# A minibinder against a DjlA-type co-chaperone domain

Let's begin with a tryptophan. It sits on one of the target's helices, at a site where glycines leave room for a visiting side chain. The target is a co-chaperone DjlA N-terminal domain-containing protein from bacterial division TA06, and our binder has 92 residues. Every structure and binding effect here is a prediction, unmeasured and possibly mistaken.

The target: MTIEFNTSAEAFIAVAWAVCTADKCGTKEERDYLYEQVRHLDIFEHCDRVEFGNLMGLAYNKIFHTLPCEESALTDEGIECLIQAVNKILTPNQRVEVFRMACGLAGADTVSEREGALLERLRDGFWIDPEVAKGILGG

The starting binder: SKPPTFDSLLEPDFDLDELFDFLKSKVPEAKDVIDELREIAAEMRKLAEALRNGDVDVSEEDIEKLGNRFFAKLFGYDDDLQDAFFEYMRRQ

This is the structural model for those sequences.
Amino acid sequence: MTIEFNTSAEAFIAVAWAVCTADKCGTKEERDYLYEQVRHLDIFEHCDRVEFGNLMGLAYNKIFHTLPCEESALTDEGIECLIQAVNKILTPNQRVEVFRMACGLAGADTVSEREGALLERLRDGFWIDPEVAKGILGG
Amino acid sequence: SKPPTFDSLLEPDFDLDELFDFLKSKVPEAKDVIDELREIAAEMRKLAEALRNGDVDVSEEDIEKLGNRFFAKLFGYDDDLQDAFFEYMRRQ
């Protein structure tokens, strides 16, 4: 299976959904938090709240329709497909920013073992410099 | 269990009228958007039946485009409509 994103913003949001499932993180408060985190990034320039919502829905449907899921989350195979698709469209600097966003989403409450493992796969799959990643994870 | 996507709406025993009535009860100000969503869902179901019956002019891509449009419009209106949709689907 393969997936392709049409824009960098779509890919960014897809990673957000992978970290936060609809069952866990689909609340208004969480969507507001995500918007406030990303709206300052160049790839979201000229993206108002309505277009942000459109991207949220588009990315949600694409990844959860196409990629293998278990217990309301992407499987390891699904995450690998996601990473490959993101790498095709995001620059190295954008991958650091999406990783920073993912860490912030996970750190909004206690990080589970699953979230921790996911963040490590994102770090490695996006080829993020270990020292940069350490700084983002608070350490 | 899988997160709800347009596939959930295409299950033969899924009651689209009950979903959209629920959405109108929770977010009555979104009537026009909800009516558009209902039309998209009805078209998806129509195309899915045609594809199932062997209509060579209908493809899965046609249905996926409508599904993408459905979710983009659902999330693009406001957060109350999104919340109502997931509340309904979670209770199923």

That tryptophan is the target's Trp17. The binder's fourth helix lies along the target's helical stretch from Gly53 to His65, its N-terminal loop reaches a target loop, and its fifth helix meets the target's Arg31. Each round edits the best design so far, which I'll call the parent sequence.

## The N-terminal loop and the fourth helix

Round 1 puts leucine in place of the binder's Pro3, which rests against the target's Tyr60, Phe64, Cys69 and Ser72. It also puts aspartate in place of Asn68, which touches the target's Leu58 and hydrogen-bonds to Asn61. With both adopted, the binder is predicted to hold more loosely, so we keep the parent. Asp68 preserves the old contacts, while Leu3 trades Tyr60 and Cys69 for Thr21. That makes the leucine our suspect, though this round cannot separate the two.

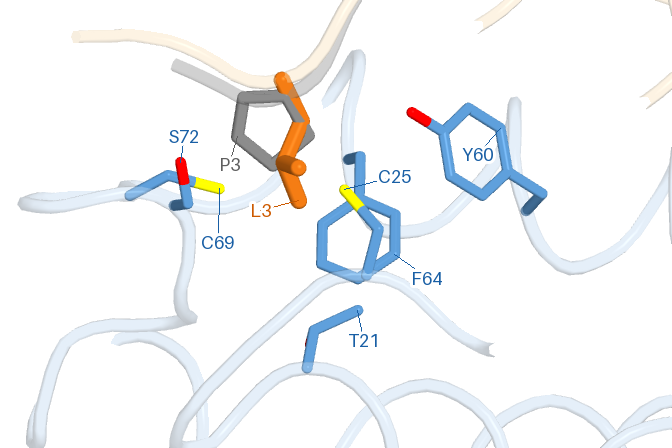
Leucine in place of Pro3 near the target's Thr21, Tyr60, Phe64, Cys69 and Ser72, with the old side chain gray, the new one orange and target residues blue. Throughout, dashed lines are the polar contacts of just the one model drawn; the text follows the consensus of the predictions, so the two can differ.

Round 2 brings serine in place of the binder's Ala72, which touches the target's Asn54, and alanine in place of Gly76, which only grazes the target. It also brings serine in place of Asp79, which forms salt bridges with the target's Lys28, Arg31 and Arg49 but sits near Asp32. The effect on binding is a probable improvement, and this becomes the parent sequence. The new Ser72 hydrogen-bonds to Asn54's backbone, Ala76 meets Val50, and Ser79 gives up the salt bridges while escaping the like charge. A closer fit and less repulsion may both contribute.

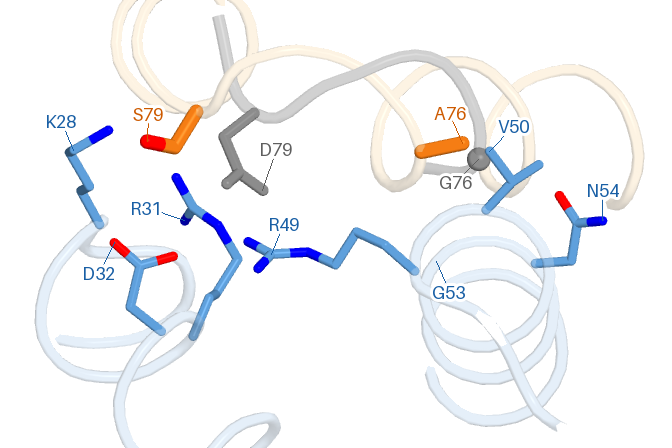
Serine in place of Asp79 and alanine in place of Gly76, with the target's Lys28, Arg31, Asp32, Arg49 and Val50.

Round 3 tries leucine in place of Pro3 alone, where the proline now touches the target's Phe64, Cys69 and Ser72. Following this replacement, the target should be bound worse than by the parent. Leucine again exchanges Cys69 for Thr21, and the binder's Lys2 loses its hold on the target. Proline's ring restricts the backbone, so it plausibly keeps this loop in position.

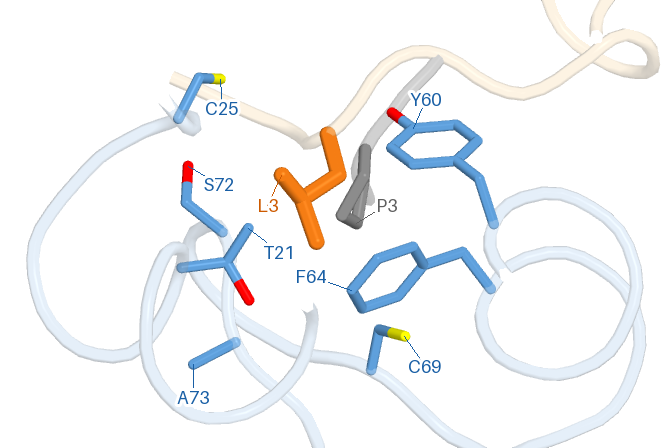
Leucine in place of Pro3, with the target's Thr21, Phe64, Cys69 and Ser72.

Round 4 has lysine in place of that same Pro3, and histidine in place of the binder's Phe86, which leans on the target's Tyr60. The prediction, in summary, is a large setback. No reliable pose emerges, so we have no contacts to read. Both replacements bring polar groups to nonpolar contacts, which may be the trouble.

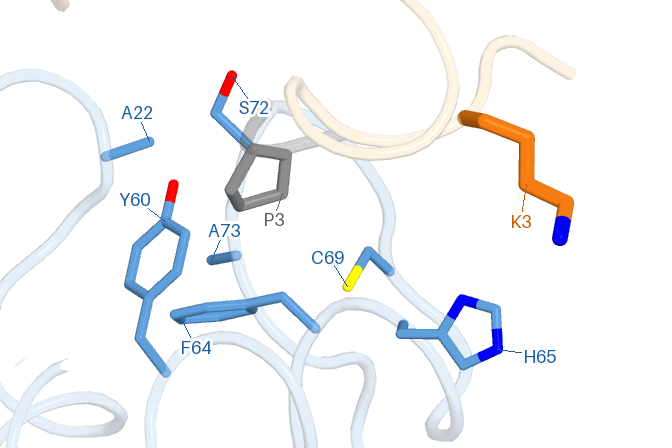
Lysine in place of Pro3, laid onto the parent's pose near the target's Tyr60, Phe64, Cys69 and Ser72.

## The aromatic center and the loop beside it

Round 5 puts valine in place of the binder's Ser1, whose backbone pairs with the target's Glu71 and Ser72, and glutamine in place of Lys2, which touches the target's Cys69 and bonds to its Phe64 backbone. Glutamine also goes in place of Phe71, which lies against the target's Gly57, Tyr60 and Asn61. The model reports badly impaired binding and cannot place the binder with confidence. Losing the ring over Gly57 is a plausible cause, but the replacements are confounded.

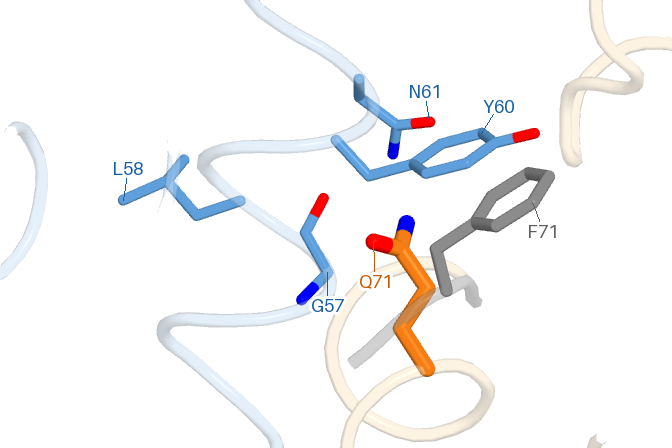
Glutamine in place of Phe71, with the target's Gly57, Leu58, Tyr60 and Asn61.

Round 6 takes us to the tryptophan, with tyrosine in place of the binder's Phe75, which nestles among the target's Trp17, Arg31, Gly53, Met56, Gly57 and Tyr60. Methionine also goes in place of Phe86, beside Tyr60. Together they weaken predicted binding. Tyr75 loses Tyr60, while Met86 retains it. Perhaps the pocket has little use for a hydroxyl, or perhaps methionine packs less well than a ring.

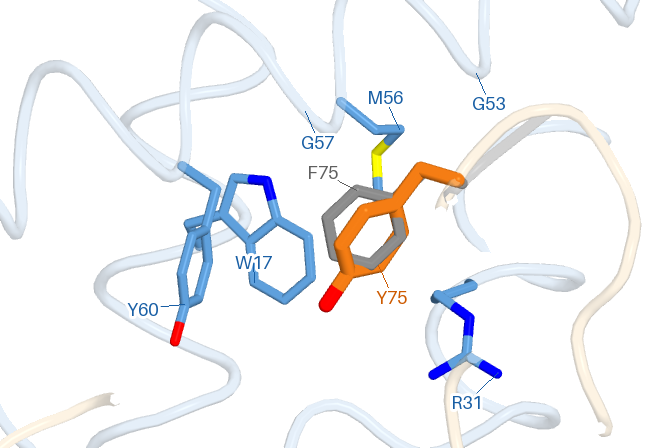
Tyrosine in place of Phe75, with the target's Trp17, Arg31, Gly53, Met56, Gly57 and Tyr60.

Round 7 puts tyrosine in place of the binder's Pro3, against the target's Phe64, Cys69 and Ser72. Once it is in, the modelled binder holds far more loosely. Tyrosine keeps only Ser72, and the neighboring Lys2 and Thr5 lose contacts too. As with leucine, a larger residue without proline's constraint seems to unseat the loop.

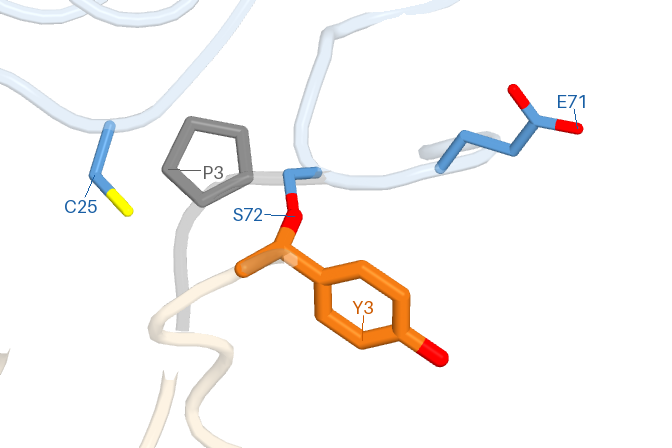
Tyrosine in place of Pro3, with the parent laid onto the new pose near the target's Cys25, Glu71 and Ser72.

Round 8 uses asparagine in place of the binder's Lys2, which meets the target's Phe64 backbone and Cys69. Aspartate returns in place of Asn68, beside the target's Leu58 and Asn61. The effect is a probable improvement, and both enter the parent sequence. Asn2 hydrogen-bonds to the backbone of the target's Cys69 and Ser72, a job that suits a short amide. Asp68 keeps the same partners, so I lean toward Asn2 as the explanation, though neither is tested alone.

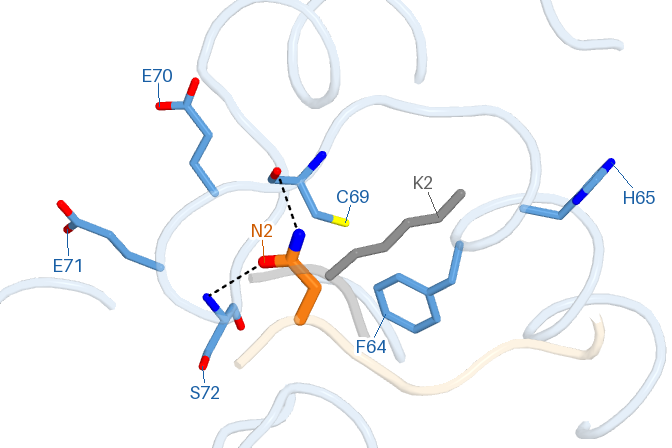
Asparagine in place of Lys2, with the target's Phe64, Cys69, Glu71 and Ser72.

## Along the fourth helix and its neighbors

Round 9 puts phenylalanine in place of the binder's Glu64, which touches and hydrogen-bonds to the target's His65. Following this replacement, we expect the target to be bound better than by the parent, and we carry it forward. The ring spreads across Asn61, Lys62 and His65, and the backbone bonds to Asn61. Notice that polar residues offer packing surface too: covering a lysine's carbon chain and a histidine's ring apparently outweighs the lost hydrogen bond.

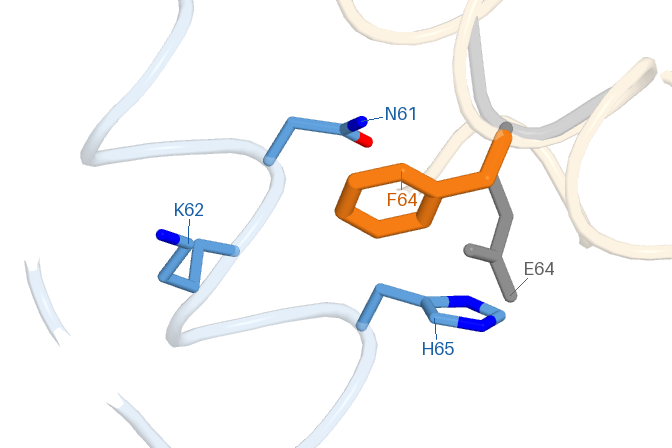
Phenylalanine in place of Glu64, with the target's Asn61, Lys62 and His65.

Round 10 tries leucine in place of the binder's Ala76, whose backbone now bonds to the target's Arg49. In summary, it is a predicted setback. Leucine reaches Val50, but the Arg49 bond goes, and the binder's Phe75 loses the target's Arg31, Gly53 and Gly57. The extra bulk probably shifts that ring in its pocket.

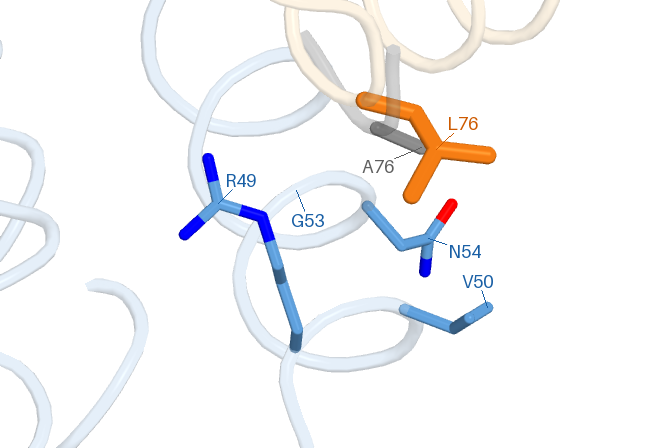
Leucine in place of Ala76, with the target's Arg49, Val50, Gly53 and Asn54.

Round 11 combines tryptophan in place of the binder's Pro3, leucine in place of Asp7, and serine in place of Phe71. On the target, the proline touches Phe64, Cys69 and Ser72, the aspartate bonds to His65, and the phenylalanine covers Gly57, Tyr60 and Asn61. The model reports greatly impaired binding. Trp3 moves to Thr21, Cys25 and Tyr60, Leu7 finds no lasting partner, and Ser71 keeps only Gly57. Any of these could contribute.

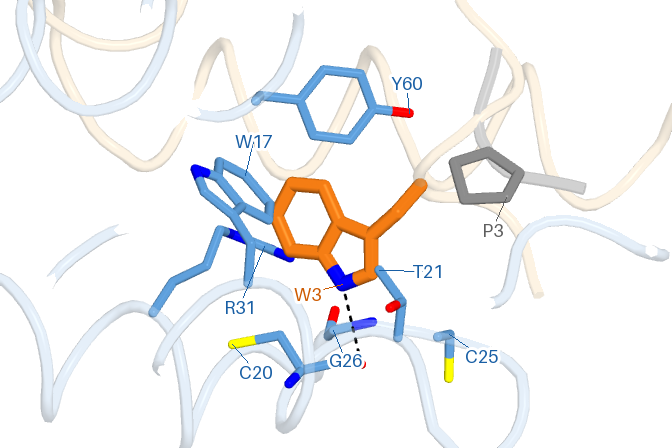
Tryptophan in place of Pro3, with the target's Trp17, Thr21, Cys25 and Tyr60.

Round 12 puts leucine in place of the binder's Phe64, asparagine in place of its Ser72, and leucine in place of Ala76. These cover the target's Asn61, Lys62 and His65, bond to Asn54, and bond to Arg49, respectively. The combination sharply weakens predicted binding. Leu64 no longer packs against Asn61 or Lys62, Asn72 hardly reaches the target, and Leu76 again trades Arg49 for Val50. Leu76 is already unfavorable alone, and the others probably add to the cost.

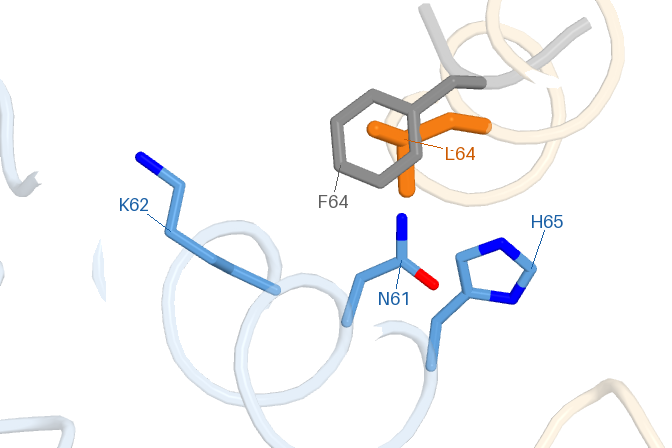
Leucine in place of the binder's Phe64, with the target's Asn61, Lys62 and His65.

Round 13 has lysine in place of the binder's Ser1 and histidine in place of Tyr77, whose backbones bond to the target's Ser72 and Arg49, respectively. Isoleucine goes in place of Phe71, over the target's Gly57, Tyr60 and Asn61. With these adopted, the binder is expected to hold far more loosely, and no trustworthy pose appears. A branched side chain may be a poor substitute for a flat ring, though we cannot single it out.

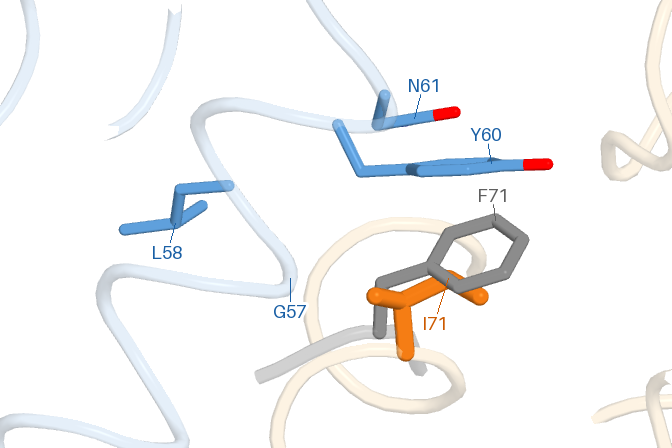
Isoleucine in place of Phe71, with the target's Gly57, Leu58, Tyr60 and Asn61.

Round 14 puts glutamine in place of the binder's Phe6, which touches the target's Asn61 and His65, and tyrosine in place of the binder's Phe64, which touches those and Lys62. For binding it is probably a wash, and the parent stays. Gln6 hydrogen-bonds to Asn61 and still meets His65, while Tyr64 preserves the ring's contacts. Both seem tolerated, unless opposing effects cancel.

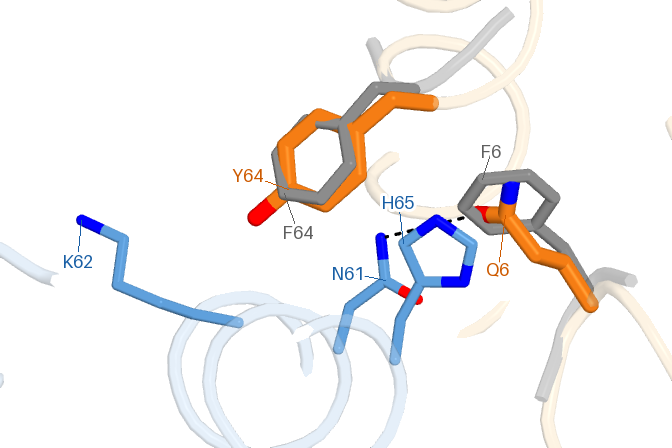
Tyrosine in place of the binder's Phe64 and glutamine in place of Phe6, with the target's Asn61, Lys62 and His65.

Round 15 tries phenylalanine in place of the binder's Ser72, which sits against the target's Asn54 and bonds to its backbone. After this replacement, the target should be bound far worse than by the parent. The model settles on no dependable pose. Alanine and serine both fit here, so the helices probably pass too close for a ring.

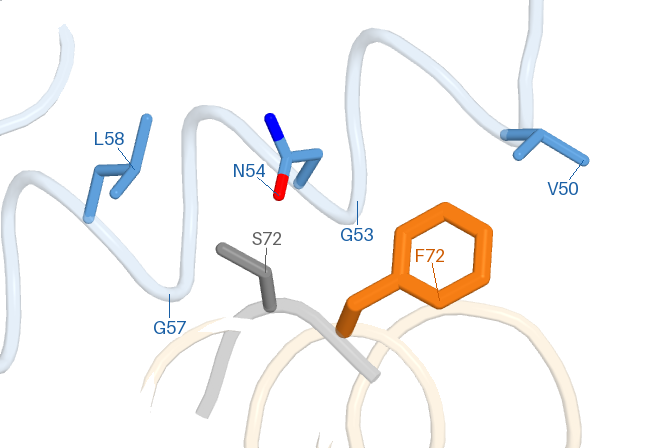
Phenylalanine in place of the binder's Ser72, with the target's Gly53, Asn54, Gly57 and Leu58.

Round 16 isolates serine in place of the binder's Phe71, the ring over the target's Gly57, Tyr60 and Asn61. The computed result, in short, is a large setback. Serine touches only Gly57, and even the binder's distant Asn2 loses the target's loop. The ring likely fills the space glycine leaves and steadies the wider interface, consistent with every earlier replacement here.

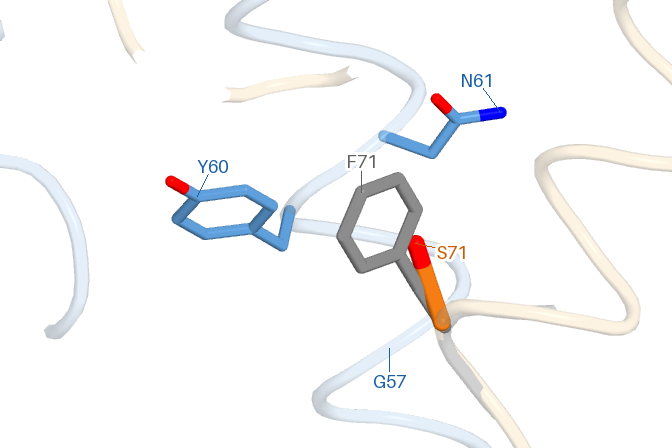
Serine in place of Phe71, with the target's Gly57, Tyr60 and Asn61.

Round 17 puts leucine in place of the binder's Phe6, against the target's Asn61 and His65, and proline in place of Tyr77, whose backbone bonds to the target's Arg49. The model reports severely impaired binding. Pro77 keeps that bond, but Leu6 only brushes Asn61, and the binder's Asn2 and Asp7 lose their hydrogen bonds. Since glutamine seems acceptable at position 6, losing the ring is an incomplete explanation. Leucine's shape or proline's stiffness may be responsible.

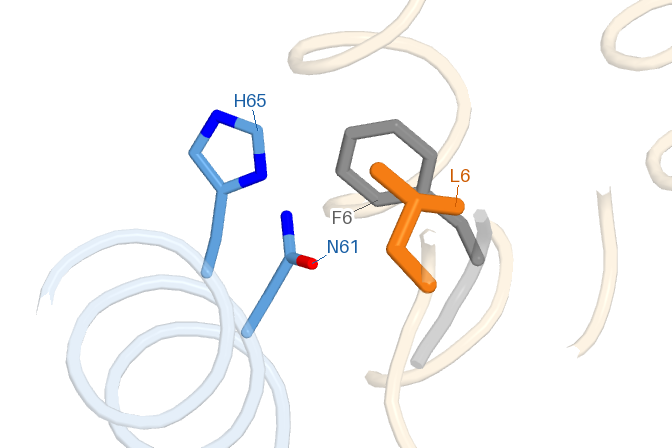
Leucine in place of Phe6, with the target's Asn61 and His65.

## The whole interface

The best design is the one from round 9, carrying Asn2, Phe64, Asp68, Ser72, Ala76 and Ser79. It is predicted to bind far better than the starting binder, with a confidently modelled interface.

Its sequence: SNPPTFDSLLEPDFDLDELFDFLKSKVPEAKDVIDELREIAAEMRKLAEALRNGDVDVSEEDIFKLGDRFFSKLFAYDSDLQDAFFEYMRRQ

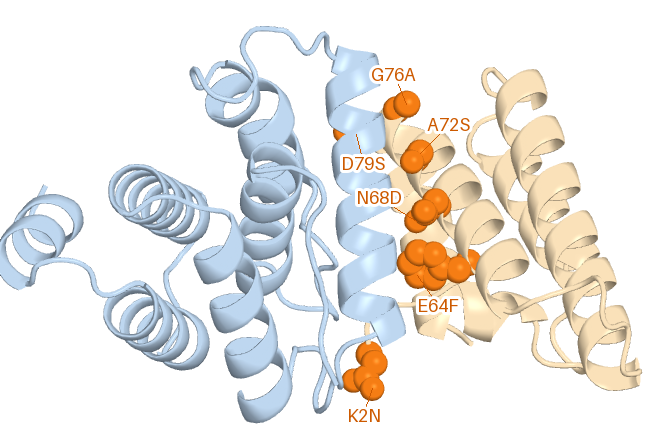
The final complex, with the target pale blue, the binder pale orange and side chains that differ from the start as orange spheres.

So what does this target want? The predictions favor flat, nonpolar rings at the center: the binder's Phe71 over the target's Gly57, and Phe75 beside Trp17. They favor another aromatic ring at binder position 64, across the target's Asn61, Lys62 and His65. Between the helices, they favor small residues, with serine at binder position 72 and alanine at 76.

At one edge, they favor the binder's Pro3, with Asn2 bonding to the backbone of the target's loop. At the other, the binder's Gln82 and Asp83 engage the target's Arg31, though neither is varied here, and salt bridges from position 79 appear dispensable. The things to avoid, by these predictions, are replacing Pro3, giving up the ring at binder position 71, and adding bulk at 72 or 76.